The target is a Nudix hydrolase domain-containing protein from Halobacteria.

Target sequence: MTEKSQDATTDTRTDSLTNLETLTDPARFRNHDGVRYEERTETHADADHYRAHSRGMAVVGVTAADSSVLVATHLEEPVALLPNARLEDGEGWLAAAERAVETLTDEPIDVGPPVLIRDLEHRLEGDDTAHTTSHTVIFEAAPEADGATAANLTARTTCNWDADWVHSFPDGCTATPERAAADIRLFLE

Starting minibinder sequence: SELKKRLEYALAIQDLKDSGKYTEETVKKVAEEKGVSVETLIKAYQKYVKEKEDSSLYNALIGYYV

Modelled complex:
């Protein structure tokens, strides 16, 4: 079967989309150049070992041409998050990333490659034979429109979130999880 | 953090329900173990169920904390 990759000016992006389309196991990126891969182990008490069945969460850093970043602030809690979605059964990582972004904006967004993958191994206390793994996959992305800026891009207010294109970490979001704040700052200038 | 604790309370109740062990006695035991009232646990669970169906904060908190 002959692969037809004909557009030389988009080869790097086409390769990134091909990798995203085949991303069924983020562990394949463990030694991939250009993707930061972080590993952690969490040990859980028996009753609290709830989320071992989830494959993980997609997170998207959408950066516009003026360096603004799409961020959602919660309407009731002082929390800021990047677009994110937990994978649903049978869902691919790219589809989850696209769904996360579509929740917060109608703007056409090109989801690019992963830039950071967190590999989280979950173990039960007192059980040395079983574990499960989940991943957080952080994608970079950009609006399709060339030169789009915060002034001419839109973002949605949902029932729980107020999304906006920001140049700095939102004021007063002091309950933001440390890693979620780090994810936001990864994309801010 | 307060949000992490509220998530933990809600998930403890969800685990009891999923395992078929949700009773007045088991909820009281969980409350004692976590040092909170039964009312605190149940309110955390009710908020979790509402937010889970409207999808986002608690799903993200699970991703970041669990």
């Amino acid at each position: 079967m002959t692969e037809k990759s004909q557009d030389a000016t988009t080869d790097t992006r086409t390769d990134s989309l091909t990798n995203l389309e085949t991303l069924t196991d983020p562990a394949r990126f463990r030694n991939h150049d250009g993707v930061r891969y972080e590993e952690r182990t969490e040990t859980h008490a028996d009753a609290d070992h709830y989320r071992a069945h989830s494959r993980g969460m997609a997170v998207v850093g959408v950066t516009a041409a003026d360096s603004s970043v799409l961020v959602a602030t919660h309407l009731e809690e002082p929390v800021a998050l990047l677009p994110n979605a937990r994978l649903e059964d049978g869902e691919g990582w790219l589809a989850a990333a696209e769904r996360a972004v579509e929740t917060l904006t109608d703007e056409p967004i090109d989801v690019g490659p992963p830039v950071l993958i967190r590999d989280l191994e979950h173990r039960l206390e007192g059980d040395d034979t079983a574990h499960t793994t989940s991943h957080t996959v952080i994608f970079e992305a950009a609006p399709e429109a060339d030169g789009a800026t915060a002034a001419n891009l839109t973002a949605r207010t949902t029932c729980n979130w107020d999304a906006d294109w920001v140049h700095s970490f939102p004021d007063g979001c002091t309950a933001t999880p440390e890693r979620a704040a780090a994810d936001i700052r990864l994309f801010l200038e | 953090s307060e949000l992490k604790k509220r998530l933990e309370y809600a998930l403890a109740i969800q685990d009891l329900k999923d395992s078929g062990k949700y009773t007045e006695e088991t909820v009281k035991k969980v409350a004692e173990e976590k040092g909170v009232s039964v009312e605190t646990l149940i309110k955390a669970y009710q908020k979790y169920v509402k937010e889970k169906e409207d999808s986002s904060l608690y799903n993200a908190l699970i991703g970041y904390y669990v």

All structures and binding effects described here are computed predictions, and none has been measured.

The first variant makes the changes L11M and L57S in the binder, and predicted affinity falls. Neither side chain at position 11, in helix 1, makes a lasting contact. In helix 4, Leu57 rests against target His74 and Trp161, whereas serine meets target Thr103 in a different binding orientation. Losing a hydrophobic contact probably contributes. The starting design remains the baseline.

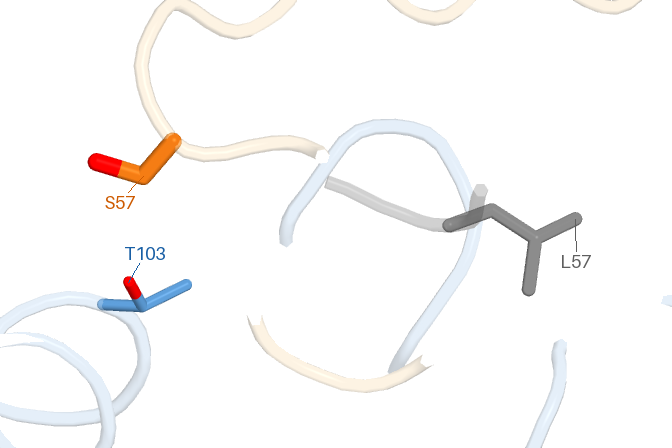
L57S near target Thr103, with the old binder overlaid on the new pose, the old side chain gray, the new one orange and target residues blue. The close-ups each come from a single predicted structure, whose polar contacts are dashed; the description keeps to bonds found in a majority of the models.

With K47Q and Y48Q in helix 3, predicted affinity falls sharply. Binder Lys47 forms a salt bridge with target Glu77 in the baseline, while Tyr48 has no persistent partner. The variant cannot be placed reliably on the target, so lost charge pairing is only a possible cause.

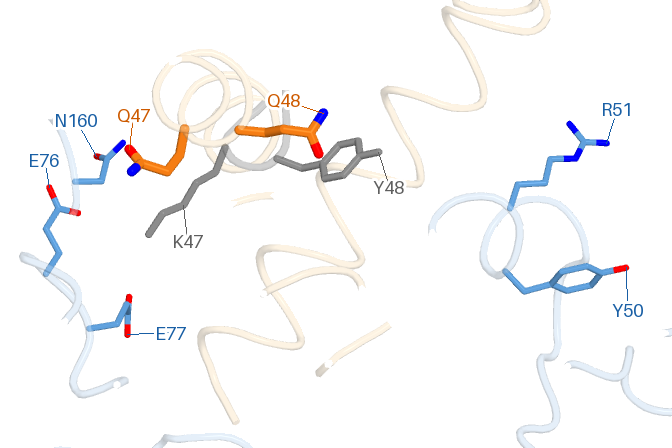
K47Q and Y48Q, with target Tyr50, Arg51, Glu76, Glu77 and Asn160.

The pair G63E and V66I is favored by the calculation. In helix 4, binder Gly63 only grazes target Met57 and Thr136, but glutamate lies against Met57 and forms a salt bridge with target Arg86. Terminal position 66 makes only glancing contacts either way, and binder Tyr65 gains a hydrogen bond to the backbone of target Ala175. The new charge pair plausibly helps, and both changes enter the baseline.

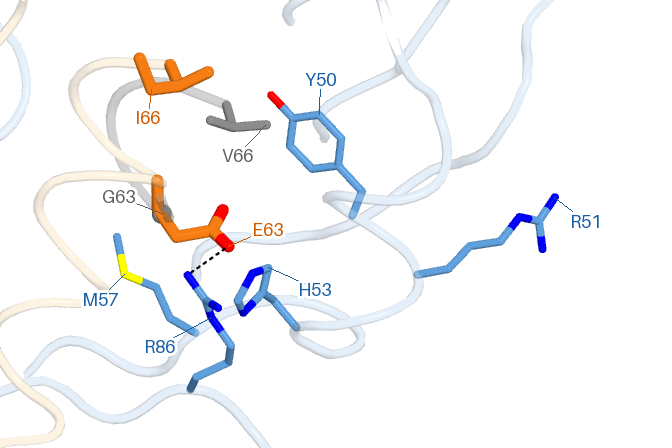
G63E and V66I, with target His53, Met57 and Arg86.

Predicted affinity falls with E63F and I66V. Binder Phe63 lies against target His53, Gly56 and Met57, and Val66 meets target His49. These contacts apparently cannot replace those with target Arg86, which loses its salt bridge to position 63 and its contact with binder Asn59.

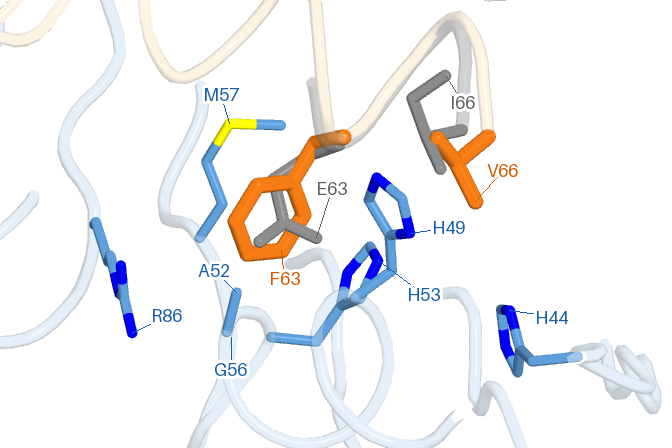
E63F and I66V, with target His49, His53, Gly56, Met57 and Arg86.

Combining S19T in helix 1 with E33K in helix 2 raises predicted affinity. Unlike the serine, binder Thr19 brushes target Arg51, while position 33 still has no regular partner. Binder Leu3 also gains contact with target Val79. These small differences do not clearly explain the gain. Both changes are carried forward.

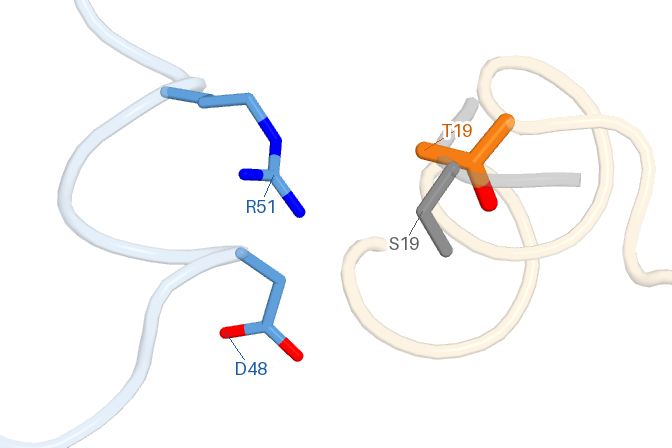
S19T, with target Asp48 and Arg51.

The calculation disfavors S56Q and A60G in helix 4. Binder Ser56 scarcely reaches the target, whereas glutamine hydrogen-bonds to target Arg99, Thr103 and the Asn84 backbone. Position 60 stays in light contact, but binder Leu11 and Ile62 lose target Ala52. Those losses, or glycine's tendency to destabilize helices, may outweigh the new bonds.

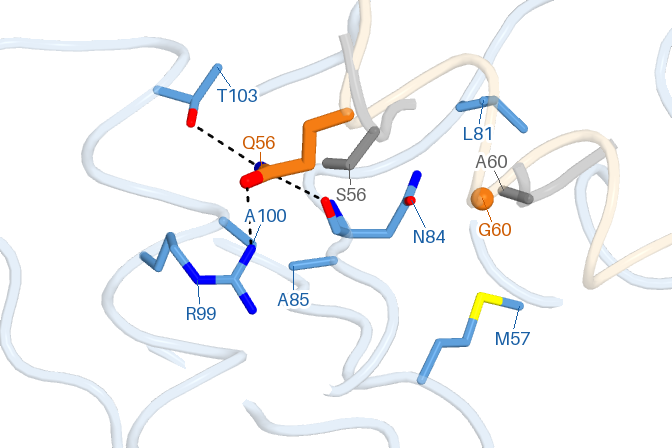
S56Q and A60G, with target Met57, Asn84, Ala85, Arg99 and Thr103.

When helix 1 receives L11F and D15Y, predicted affinity falls. Binder Phe11 keeps leucine's contact with target Ala52 and adds Asp48 and Arg51. Binder Tyr15 trades aspartate's salt bridge to target Arg51 for packing across Ala47, Asp48 and Arg51. The lost bridge could matter, or two rings a helical turn apart could crowd the same patch.

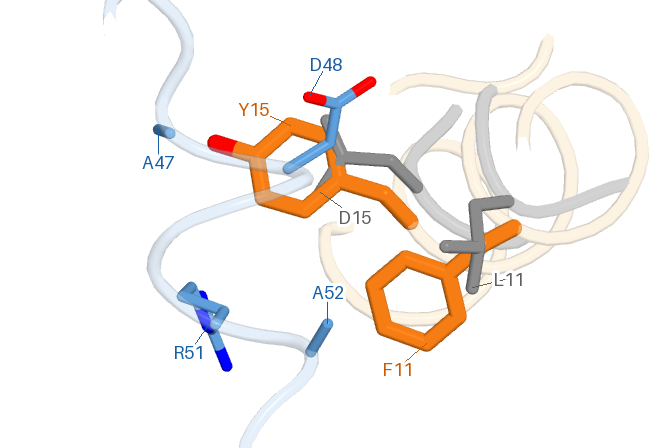
L11F and D15Y, with target Ala47, Asp48, Arg51 and Ala52.

Y64V with Y65F, in helix 4, is strongly disfavored by the calculation. Binder Tyr64 nestles among target Met57, Leu81, Pro177, Arg179 and Ala180 and hydrogen-bonds to Asp183. The shorter valine loses Met57, Leu81 and Asp183. Binder Phe65 still meets target Pro177, but the hydrogen bond to Ala175 disappears. Both reach and hydroxyl groups probably matter here.

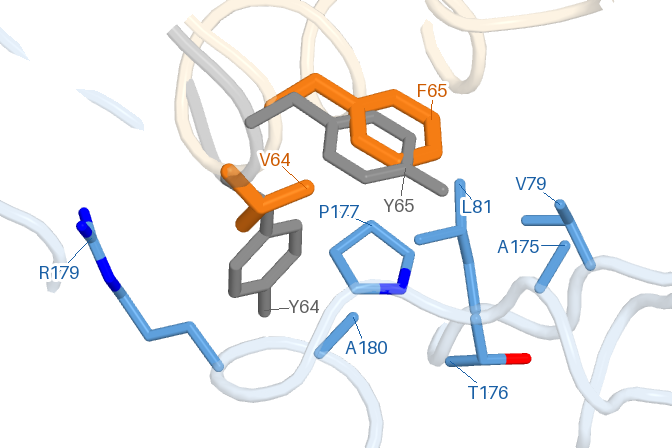
Y64V and Y65F, with target Leu81, Ala175, Pro177, Arg179 and Ala180.

K47Y and N59W leave predicted affinity about the same. Binder Tyr47 replaces lysine's salt bridge, now to target Glu76, with a hydrogen bond to Glu77. In helix 4, Trp59 contacts target Arg86 as asparagine does. Binder Glu63 loses its salt bridge while Asp54 gains hydrogen bonds, so the effects may cancel. Neither change is kept.

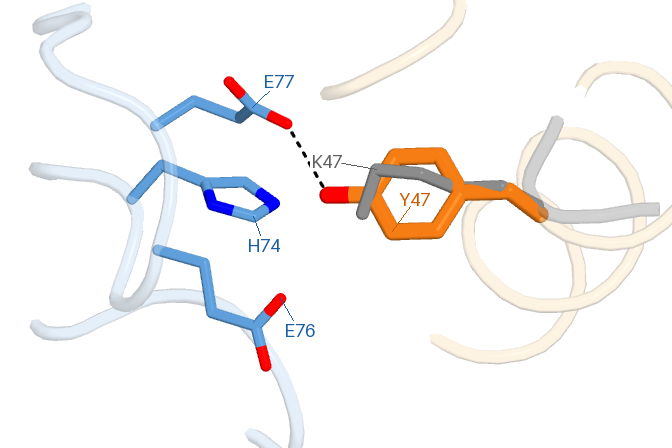
K47Y, with target His74, Glu76 and Glu77.

Predicted affinity falls steeply with L61W and I66Q. In the baseline, helix 4 places Leu61 against target Leu81 and Pro177, and binder Ile66 meets target His49. No dependable arrangement emerges for the variant. Tryptophan may be too bulky for the leucine's site, but there are no new contacts to confirm this.

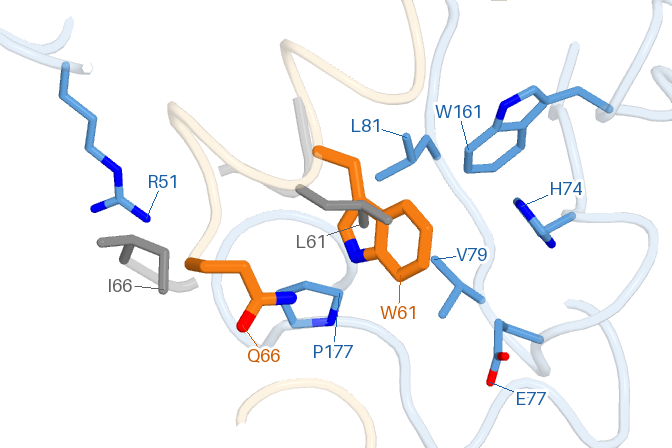
L61W and I66Q, with target His74, Val79, Leu81, Trp161 and Pro177.

The helix 3 changes E51D and D54T make little difference to predicted affinity. Binder Glu51 hydrogen-bonds to target His74 and Asn160, whereas the shorter aspartate only skims His74. Binder Thr54 gives up contact with target Cys159. New hydrogen bonds from binder Ser55 to target His74 and Trp161 may compensate. The baseline stands.

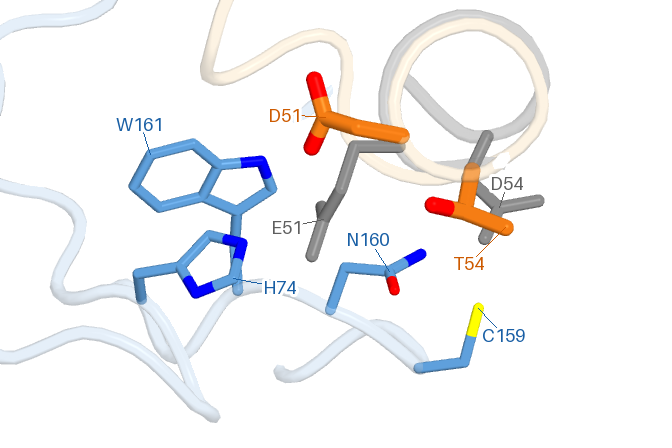
E51D and D54T, with target His74, Cys159, Asn160 and Trp161.

A variant carrying K47L and L57T is heavily disfavored by the calculation. Binder Leu47 cannot keep the salt bridge to target Glu76 and finds no stable contact. Binder Thr57 still meets target Trp161, but the binder shifts. Since tyrosine is tolerated at position 47, the loss may reflect the absence of any polar link from there, the smaller side chain at 57, or both.

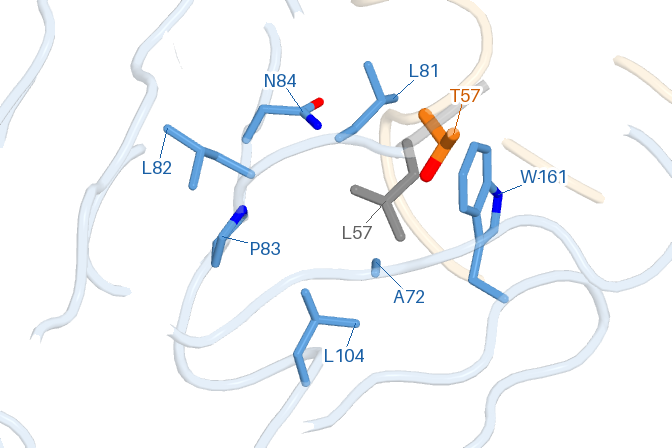
L57T, with target Leu81, Asn84, Leu104 and Trp161.

L3Y and A12K, both in helix 1, bring a large fall in predicted affinity. Binder Tyr3 keeps leucine's contacts with target Glu77 and Val79. Binder Lys12 forms a salt bridge with target Asp46, where alanine only grazes Asp48. Although binder Glu51 loses its bond to target Asn160, the contacts do not explain so large a drop.

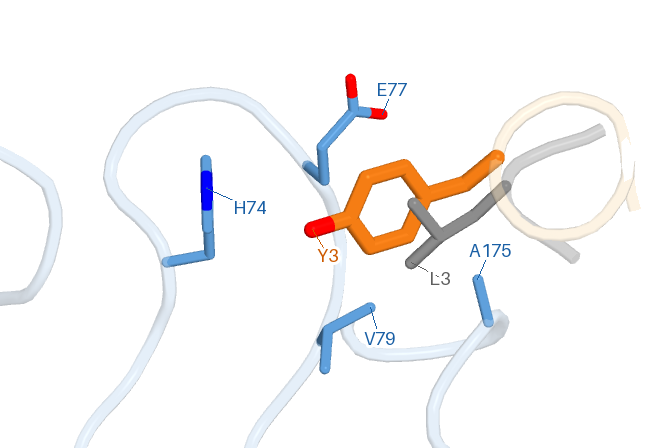
L3Y, with target His74, Glu77, Val79 and Ala175.

With D15Y and N59L, predicted affinity rises. Binder Tyr15 again exchanges a salt bridge for packing across target Ala47, Asp48 and Arg51. Binder Leu59 retains the contact with target Arg86, and binder Glu63 gains contact with target His53. The contrast with L11F and D15Y suggests that the accompanying change matters, though tyrosine's own effect is not isolated. This variant becomes the baseline.

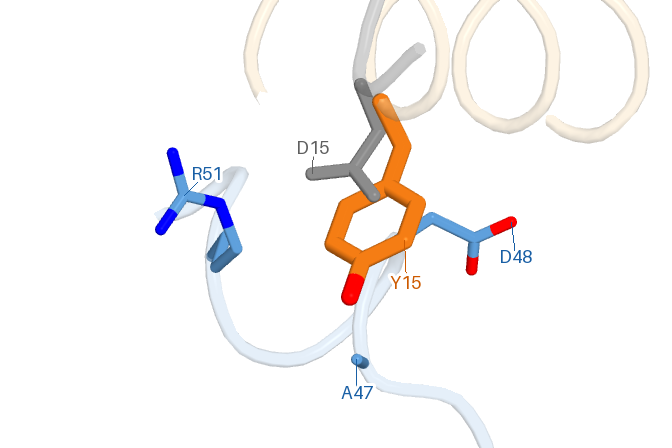
D15Y, with target Ala47, Asp48 and Arg51.

The calculation strongly disfavors D54L and I62N. Binder position 54 touches target Cys159 either way. In helix 4, Ile62 rests on target Ala52, whereas asparagine meets target Tyr50 and bonds to it through the binder backbone. Binder Leu3 and Glu8 also lose target Val79 and His49, respectively, suggesting a disturbance that spreads to helix 1.

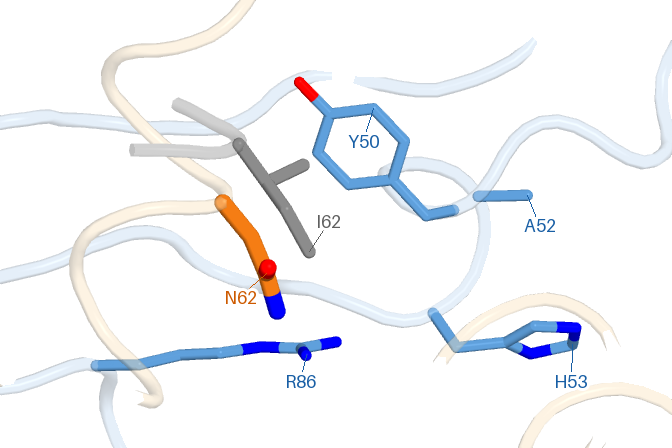
I62N, with target Tyr50, Ala52, His53 and Arg86.

Introducing E63N and Y65Q lowers predicted affinity greatly. Binder Glu63 now hydrogen-bonds to target His53 and Ser54 besides pairing with Arg86, and the shorter, neutral asparagine keeps only the Met57 contact. Binder Gln65 leaves target Ala175 and Pro177 for Glu42 and Leu120. Lost polar bonds at both positions are a likely cause.

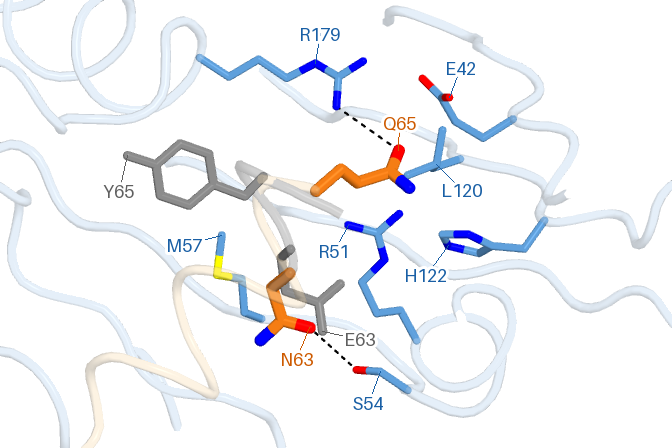
E63N and Y65Q, with target Glu42, Ser54, Met57 and Leu120.

Predicted affinity is essentially unchanged by S55E and E63F. In a binder loop, Ser55 touches target Cys159, while glutamate hydrogen-bonds along target Thr158, Cys159 and Asn160 and reaches Trp161. Binder Phe63 lies against target Gly56 and Met57 but forfeits glutamate's polar bonds. A gain at one site may offset a loss at the other, and neither change is adopted.

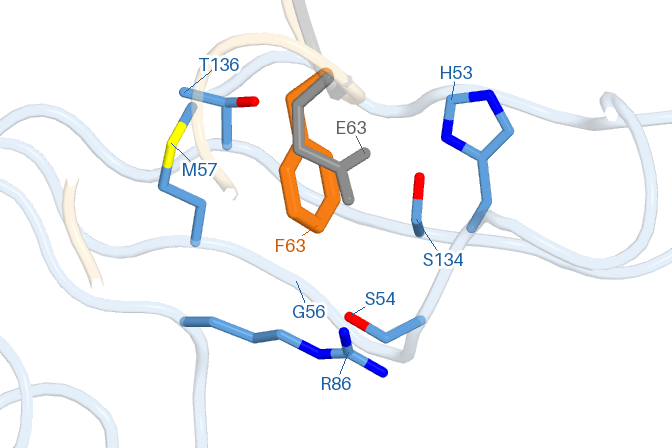
E63F, with target His53, Ser54, Gly56, Met57 and Arg86.

L57M together with L59I is disfavored by the calculation. Binder Met57 keeps target Trp161 and adds Leu81, Asn84 and Leu104, while binder Ile59 still meets target Arg86. Binder Glu8 loses its hydrogen bond to target His49. That loss, methionine's flexibility or isoleucine's lower helix propensity could outweigh the extra packing.

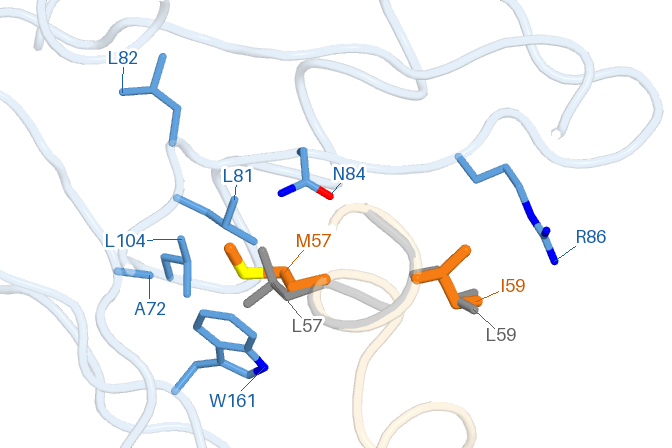
L57M and L59I, with target Leu81, Asn84, Arg86, Leu104 and Trp161.

The best design overall carries D15Y, S19T, E33K, N59L, G63E and V66I, and its predicted affinity is far above that of the start.

Final sequence: SELKKRLEYALAIQYLKDTGKYTEETVKKVAEKKGVSVETLIKAYQKYVKEKEDSSLYLALIEYYI

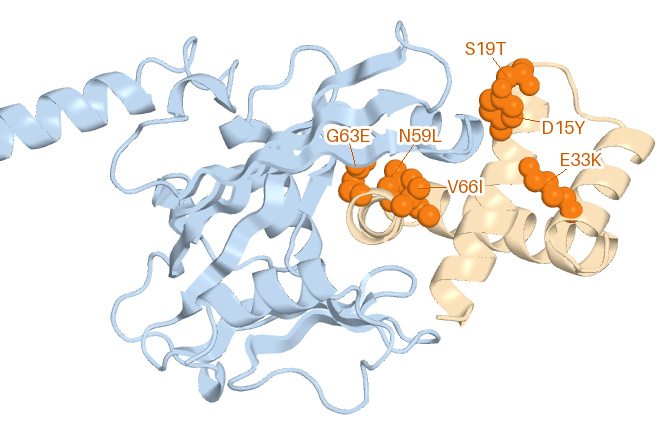
The final complex, with the target pale blue, the binder pale orange and side chains that differ from the start as orange spheres.

Because the changes come in pairs, preferences at single positions are inferences. The predictions favor an interface centered on binder helix 4. Tyr64 spans a largely nonpolar site to reach target Asp183, Tyr65 bonds to the backbone of target Ala175, and Glu63 engages target His53, Ser54 and Arg86. Around these, medium-sized aliphatic side chains are preferred: leucine at binder positions 57, 59 and 61, and isoleucine at 62.

On the flanks, the calculation favors a long side chain at binder position 47 that can donate a hydrogen bond to target Glu76 or Glu77, and leucines at binder positions 3 and 11 alongside Tyr15. It argues against small polar residues at binder positions 57 and 62, glycine at 60, aromatic rings at 3, 11 and 61, and replacing the tyrosines at 64 and 65. Added contacts alone do not reliably raise predicted affinity, especially when established ones are lost.